# Substitutions in a minibinder directed at a pyridoxamine 5'-phosphate oxidase-like protein

The target was the pyridoxamine 5'-phosphate oxidase-like domain-containing protein of *Bacteroides reticulotermitis*.

Target sequence: MDSKKIFEKVMKESTQIALASLSTSDEVMKPNVRLMCFYYDFTTKKIYFCTFQNSPKMAEFEKNERVAFTTCPIEEHLAVRVEDAIIQRSSKSAMEVLEEISKKISMFDDIKSGDISNIIPYEISFDKIHLHAEHNYVVDLENS

Starting binder sequence: QEMTEEEKRKQQERDMAKIILKFLGLDSEDEELIEELMDEENLEKLMEKNPGVKKLYNVIRQFFMQ

This is the structural model for those sequences.
């Protein structure tokens, strides 16, 4: 099976990532991890998600843009892992991101229909992925 | 100028309440209804009676407020 097609299948079908970020206290930097509902845009090659303004995760991203993630598996084992990614506020609107996520997660129809004025969209950029399938692949998206 | 952590949490609770009110077909700008849903006891009673509200609450809390 073509690794590019498996990657596309995972990014299209998976609904959540486990997103790792750095949480900084006065004395120590610690990893933190959260599940996020997302979609992947095959044109921009970025992951998108939304959160409330003033959520704790926003402070973490603002202080340290370096993140890592894995998709939650589909078909029990198919997943994409990214060790080195950059997160930033997205130029897409919150509505655009929520609309795309709602295509995969119907509860997001109810969220996007509410008052979304304090919902902030984020995007995650990355070039290299580890594809976990029947074999493990490393894929460079810039050259694939 | 900076919001305290308590103020930030209260704002997120308001943002969630407004989404729930609109889901119920109620006026999401009605301050009395917003305050009613920000009361934990009232919200819990509503969730016991309405599985859709419970699911929406859990999704918002998990993915937007953490």
């Amino acid at each position: 099976m073509d690794s590019k097609k498996i990657f596309e299948k995972v990014m299209k079908e998976s609904t959540q990532i486990a997103l790792a970020s750095l949480s900084t206290s006065d004395e120590v930097m610690k990893p933190n991890v959260r599940l996020m509902c997302f979609y992947y845009d095959f044109t921009t090659k970025k992951i998108y998600f939304c959160t409330f303004q003033n959520s704790p995760k926003m402070a973490e991203f603002e202080k340290n843009e370096r993140v890592a993630f894995t998709t939650c598996p589909i078909e029990e084992h198919l997943a994409v892992r990214v060790e080195d990614a950059i997160i930033q506020r997205s130029s897409k609107s919150a509505m655009e991101v929520l609309e795309e996520i709602s295509k995969k997660i119907s509860m997001f129809d109810d969220i996007k229909s509410g008052d979304i004025s304090n919902i902030i969209p984020y995007e995650i950029s990355f070039d290299k992925i580890h594809l976990h399938a029947e074999h493990n692949y490393v894929v460079d998206l810039e050259n694939s | 100028q900076e919001m305290t952590e308590e103020e930030k949490r209260k704002q997120q609770e308001r943002d969630m309440a407004k989404i729930i009110l609109k889901f119920l077909g109620l006026d999401s700008e009605d301050e009395e209804l917003i305050e009613e849903l920000m009361d934990e006891e009232n919200l819990e009673k509503l969730m016991e009676k309405n599985p859709g509200v419970k699911k929406l609450y859990n999704v918002i809390r998990q993915f937007f407020m953490q």

Binding was never measured; every structure and outcome described here is a computational prediction.

## 1. K22R

With K22R, the target was predicted to be held more weakly than by the parent, here the starting design. In binder helix 1, arginine reproduced lysine's hydrogen bond to the backbone of target S113 and its contacts with S113 and G114. The salt bridge between binder K18 and target D115 disappeared, however, which may explain the decline. The parent was retained.

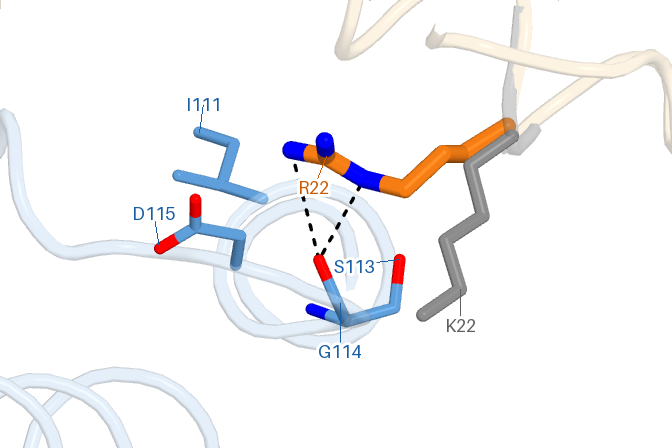
K22R near target I111, S113, G114 and D115, with the old side chain in gray, the new one in orange and target residues in blue. The close-ups each come from a single predicted structure, whose polar contacts are dashed; the text counts only contacts that most of the models share.

## 2. K55E/F63K

Swapping in K55E/F63K gave a far weaker predicted binder, which was discarded. In the parent's helix 4, K55 lay against target M107, and F63 against target Q16, L35, M36 and C37. The mutant could not be placed reliably on the target. Introducing charge at the largely nonpolar site of binder F63 was a plausible cause, but this mutant did not separate the substitutions.

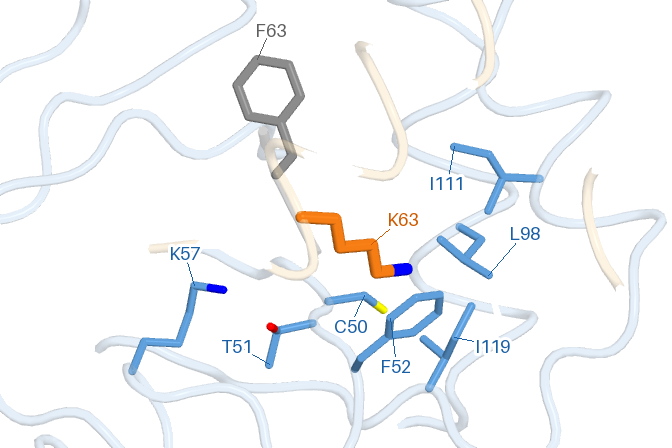
F63K, laid onto the parent's pose, with target C50, T51, F52, K57, L98, I111 and I119.

## 3. I60W

Predicted binding of the I60W mutant was severely impaired, and it was dropped. The isoleucine in binder helix 4 had fitted against target F52 and I111, whereas tryptophan yielded no dependable binding mode. Since both residues are hydrophobic, the indole was probably too bulky for the space.

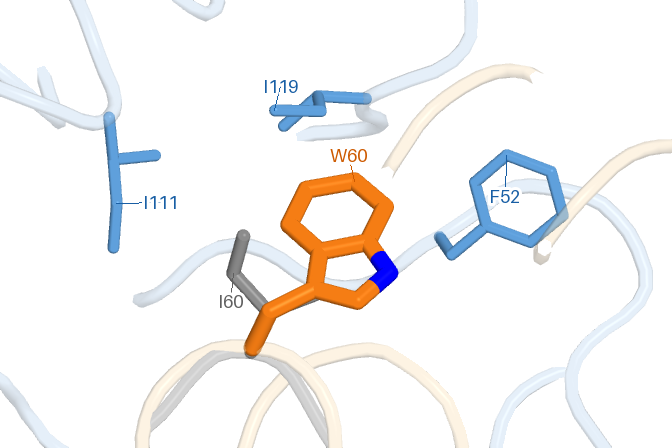
I60W beside target F52, I111 and I119.

## 4. D15S

In terms of computed binding, D15S made the binder superior to its parent, which it replaced. Serine in helix 1 kept aspartate's contact with target F52 and hydrogen bond to target N118. Binder Q11 gained a hydrogen bond to target N54, while binder K22 lost its hold on target S113. A small neutral side chain may be cheaper to bury beside an aromatic ring than a carboxylate.

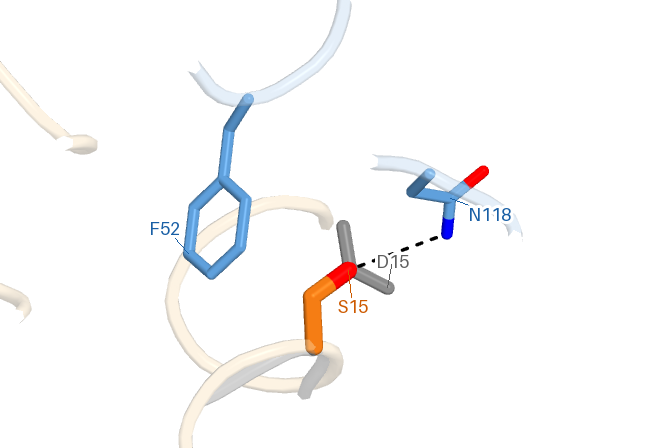
D15S with target F52 and N118.

## 5. M65S

For binding to the target, M65S was predicted to be detrimental, and it was not kept. Methionine in the binder's C-terminal loop had rested on target F52, which serine only grazed. Contacts from binder Q12 to target S55 and from binder L56 to target I111 also vanished, suggesting that the long, flexible side chain helped seat the binder.

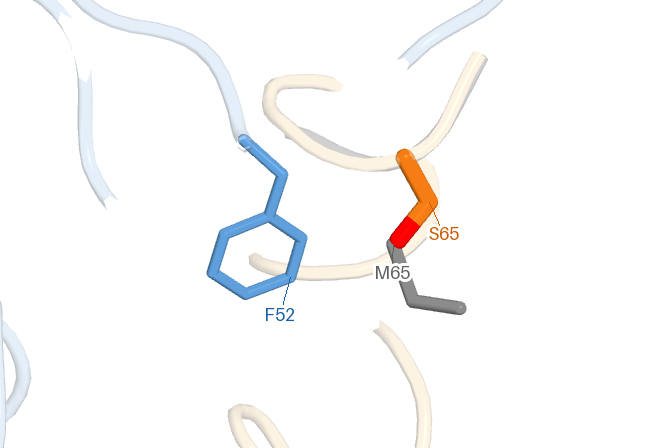
M65S with target F52.

## 6. K8Q/I19W

Had K8Q/I19W been adopted, the predicted grip on the target would have been about the same. In binder helix 1, Q8 kept lysine's contact with target N54, bonded to its backbone and reached target P56. Binder W19 exchanged isoleucine's contact with target F52 for target I111 and G114, hydrogen bonding to the I111 backbone. Losses elsewhere, including the bonds from binder Q11 and K18 to target N54 and D115, may have offset these gains.

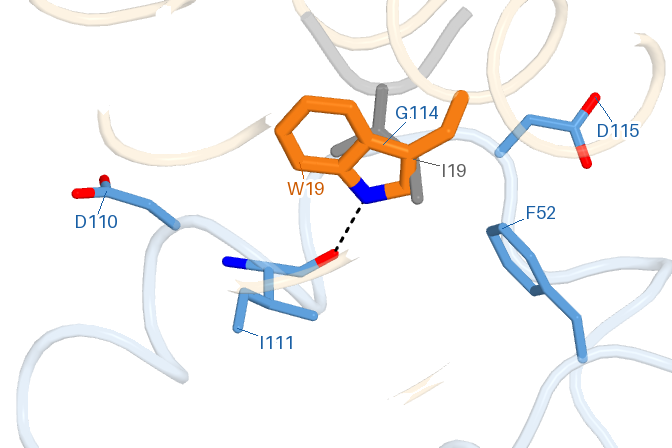
I19W among target F52, D110, I111, G114 and D115.

## 7. Q12M/K22N

Introducing Q12M/K22N produced a stronger predicted binder, which became the parent. In binder helix 1, M12 stayed against target F52 and S55 and replaced glutamine's hydrogen bond to the target N54 backbone with simple packing. Binder N22 kept lysine's contact with target G114 and restored the bond to the S113 backbone. Either nonpolar cover for target F52 or the recovered bond could have been responsible.

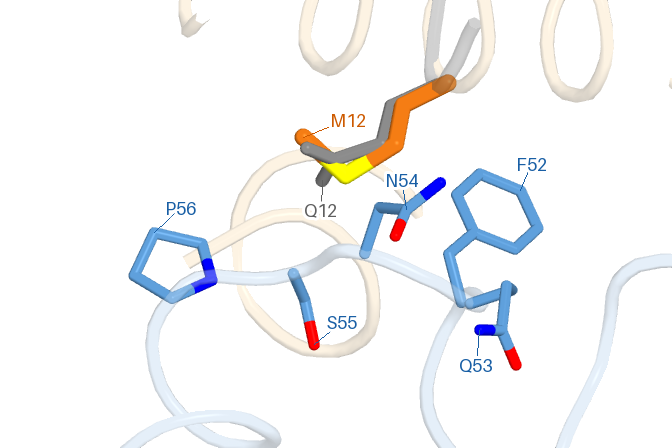
Q12M alongside target F52, Q53, N54, S55 and P56.

## 8. F23M

Modelled binding of the F23M mutant was essentially unchanged, so the parent stood. Methionine in helix 1 met target D110 as phenylalanine had, and neither could complement its charge. A new hydrogen bond from binder N22 to target S113 and a contact from binder L56 to target D110 brought no evident advantage.

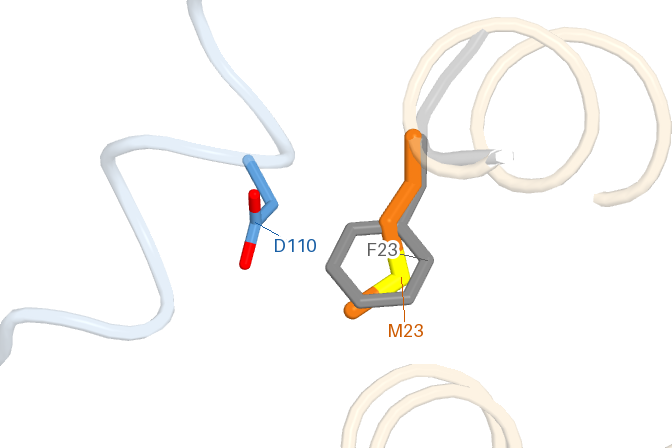
F23M next to target D110.

## 9. S15Q

As to expected binding, S15Q left the binder inferior to the parent, and serine was retained. Glutamine preserved serine's interactions with target F52 and N118, packed against N118 and added a hydrogen bond to the target D115 backbone. These contacts did not explain the decline, although this helix 1 position may simply suit a small residue.

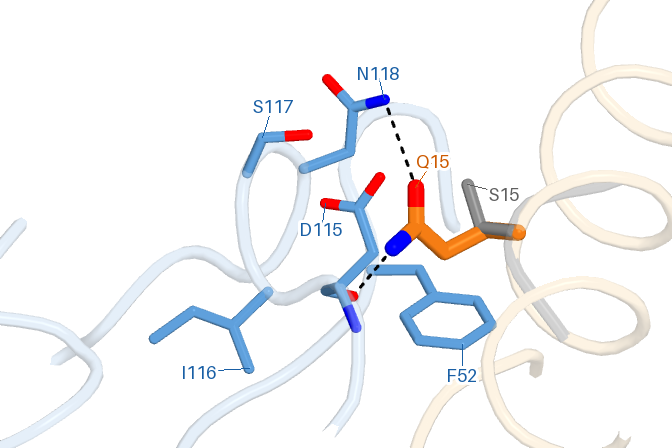
S15Q with target F52, D115, I116, S117 and N118.

## 10. K8L/K55R

K8L/K55R was detrimental to predicted binding and was set aside. Binder position 8 in helix 1 still touched target N54, and position 55 in helix 4 still touched target M107. The unchanged contacts offered no explanation, and neither substitution could be blamed individually.

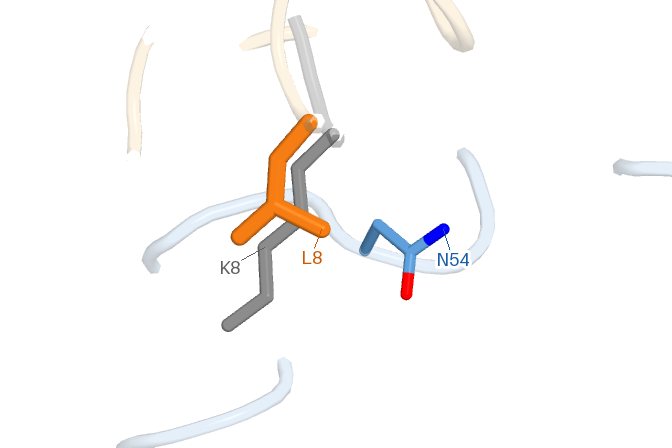
K8L beside target N54.

## 11. F23K

With F23K in place, the target was expected to be held more tightly, and the substitution was carried forward. Lysine in helix 1 kept phenylalanine's contact with target D110 and added a salt bridge to it. Binder L56 also reached D110, but had done so in F23M without benefit, leaving charge pairing as the likelier cause.

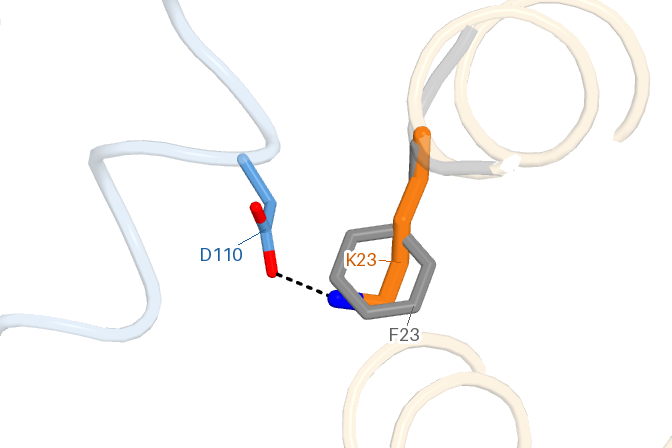
F23K next to target D110.

## 12. F64D

Swapping in F64D left a much weaker predicted binder, which was rejected. At the end of binder helix 4, phenylalanine had filled a pocket formed by target C50, T51, F52, L98, F108, I111 and I119, while its backbone bonded to T51 and F52. Aspartate only skimmed target F52 and S55 through K57, and binder F63 came away from target Q16, L35 and M36. The hydrophobic pocket presumably could not accommodate a carboxylate.

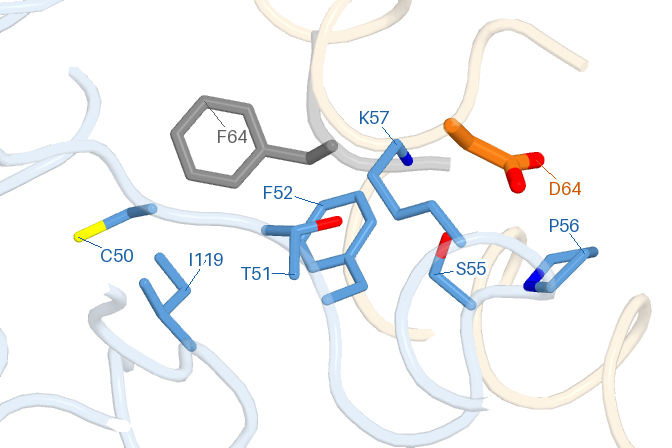
F64D with target C50, T51, F52, S55, P56, K57 and I119.

## 13. K8M/M65A

Computed binding of the K8M/M65A mutant was impaired, so the parent remained. Binder positions 8 and 65 still met target N54 and F52, respectively, and new interactions linked binder M16 to target F52 and the binder F64 backbone to target K57. The contacts thus gave no clear reason. Shortening binder M65 may have been costly, as in M65S, but K8M could also have contributed.

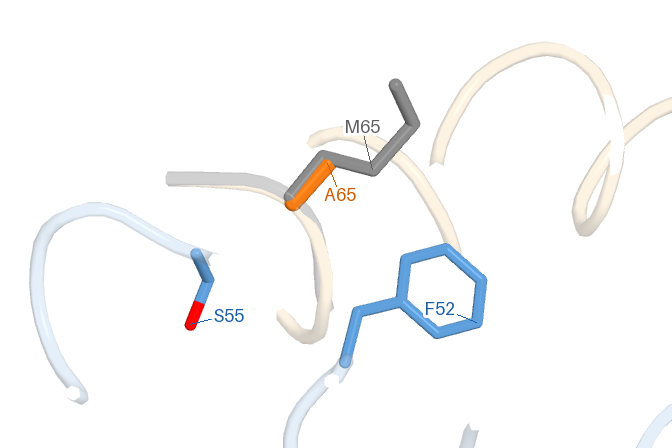
M65A near target F52 and S55.

## 14. Q11L/M65Y

In predicted binding, Q11L/M65Y fell below the parent and was not adopted. Leucine in binder helix 1 could not make glutamine's hydrogen bond to target N54 and scarcely reached the target. Tyrosine preserved methionine's contact with target F52, but binder F64 lost touch with target L98. Either the missing bond or a disturbed pocket might account for the result.

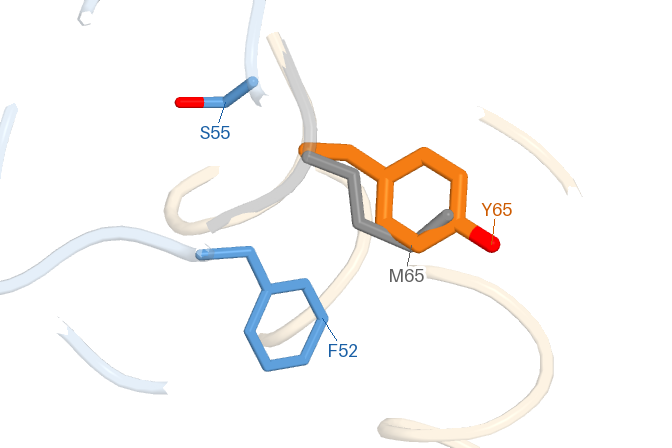
M65Y near target F52 and S55.

## 15. N22T

For modelled binding, N22T was roughly neutral, and asparagine stayed. Threonine in helix 1 maintained the contact with target G114 but lacked the hydrogen bond to the target S113 backbone. That bond therefore seemed dispensable in this parent.

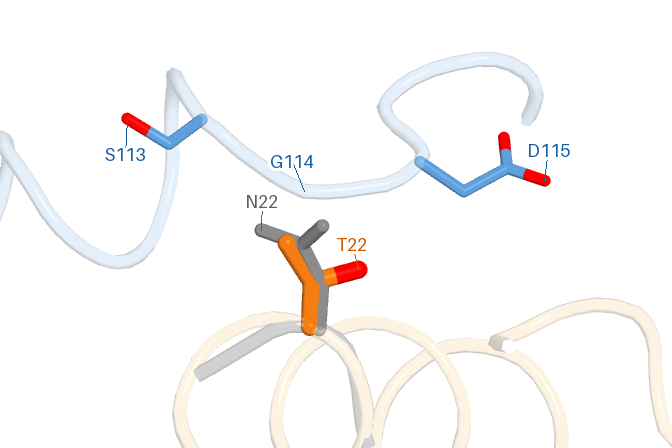
N22T beside target S113, G114 and D115.

## 16. M3F

With M3F, the binder was predicted to hold the target about as tightly as the parent, which was kept. Both methionine and phenylalanine in the binder's N-terminal loop merely brushed target N54, so the position was probably too peripheral to matter.

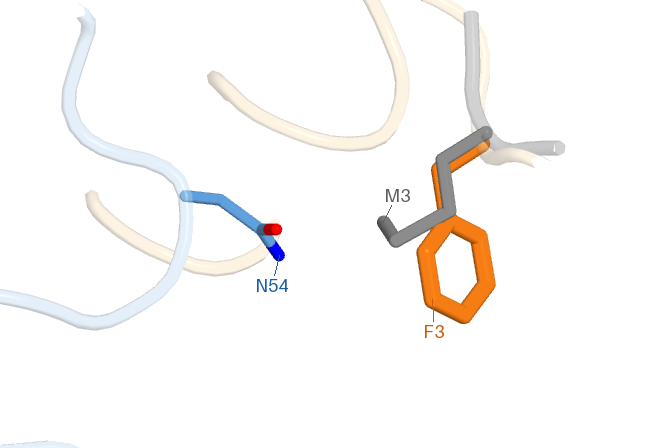
M3F with target N54.

## 17. Q11A/F63R

Introducing Q11A/F63R gave a far weaker computed binder, which was discarded. In the parent, Q11 bonded to target N54, while F63 covered target Q16 and L35 through C37 and bonded through its backbone to target K57. No trustworthy complex emerged for the mutant. The resemblance to K55E/F63K pointed to positive charge at binder position 63, although Q11A also removed a hydrogen-bonding group.

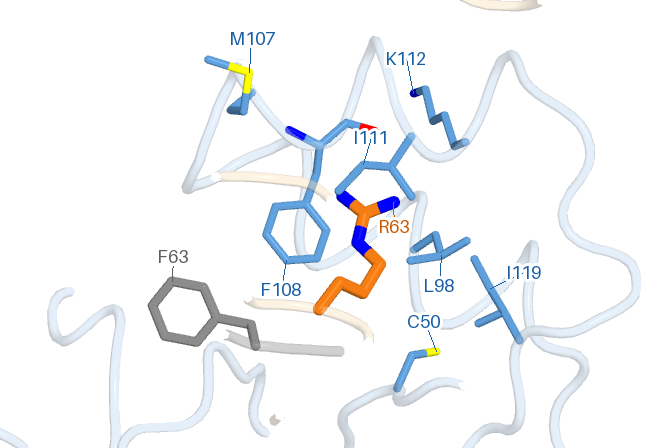
F63R, laid onto the parent's pose, with target C50, L98, M107, F108, I111, K112 and I119.

## 18. K55E

K55E was about neutral for predicted binding and was not carried forward. Glutamate in binder helix 4 leaned on target M107 as lysine had, suggesting that charge mattered little here. Although the parent had since changed, this implicated F63K in the large decline of K55E/F63K.

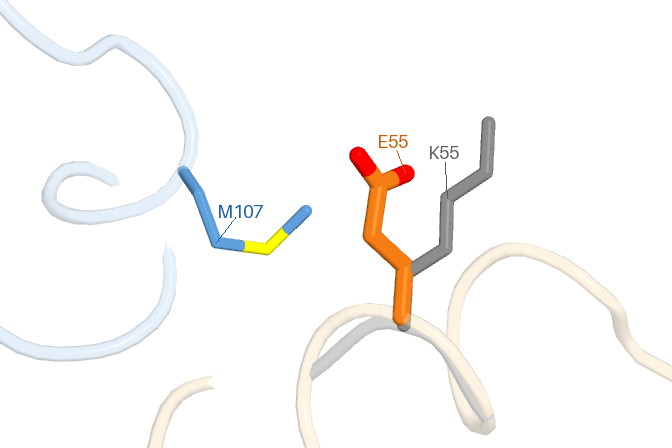
K55E against target M107.

## The final design

The best design combined Q12M/D15S/K22N/F23K, all in helix 1, and was predicted to bind far better than the starting design.

Final binder sequence: QEMTEEEKRKQMERSMAKIILNKLGLDSEDEELIEELMDEENLEKLMEKNPGVKKLYNVIRQFFMQ

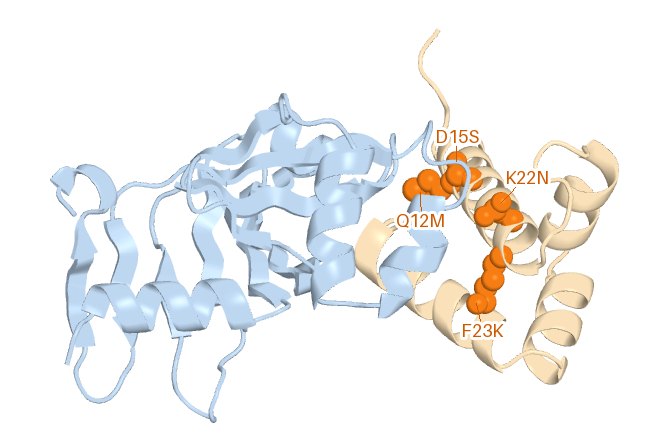
The whole final complex, with the target in pale blue, the binder in pale orange and side chains that differ from the start as orange spheres.

## What the target wants from a binder

The predictions favored a hydrophobic anchor on binder helix 4: F64 in the pocket around target F52, F108 and I111, F63 over target L35 through C37, and isoleucine rather than tryptophan at position 60. Binder M65 supplied further cover for target F52, and every mutant that replaced it fared worse.

On binder helix 1, they favored a small neutral residue, serine, at position 15 beside target N118, and lysine at position 23 opposite target D110. Binder M12 and N22 were favored as a pair, with threonine tolerated at 22. Polar residues at binder positions 8 and 11 appeared to suit target N54, though neither position was changed alone.

The changes most disfavored were charge at binder positions 63 or 64 and excess bulk at 60. Extra contacts did not by themselves improve predicted binding; matching side-chain size and charge to the local target surface appeared to matter more.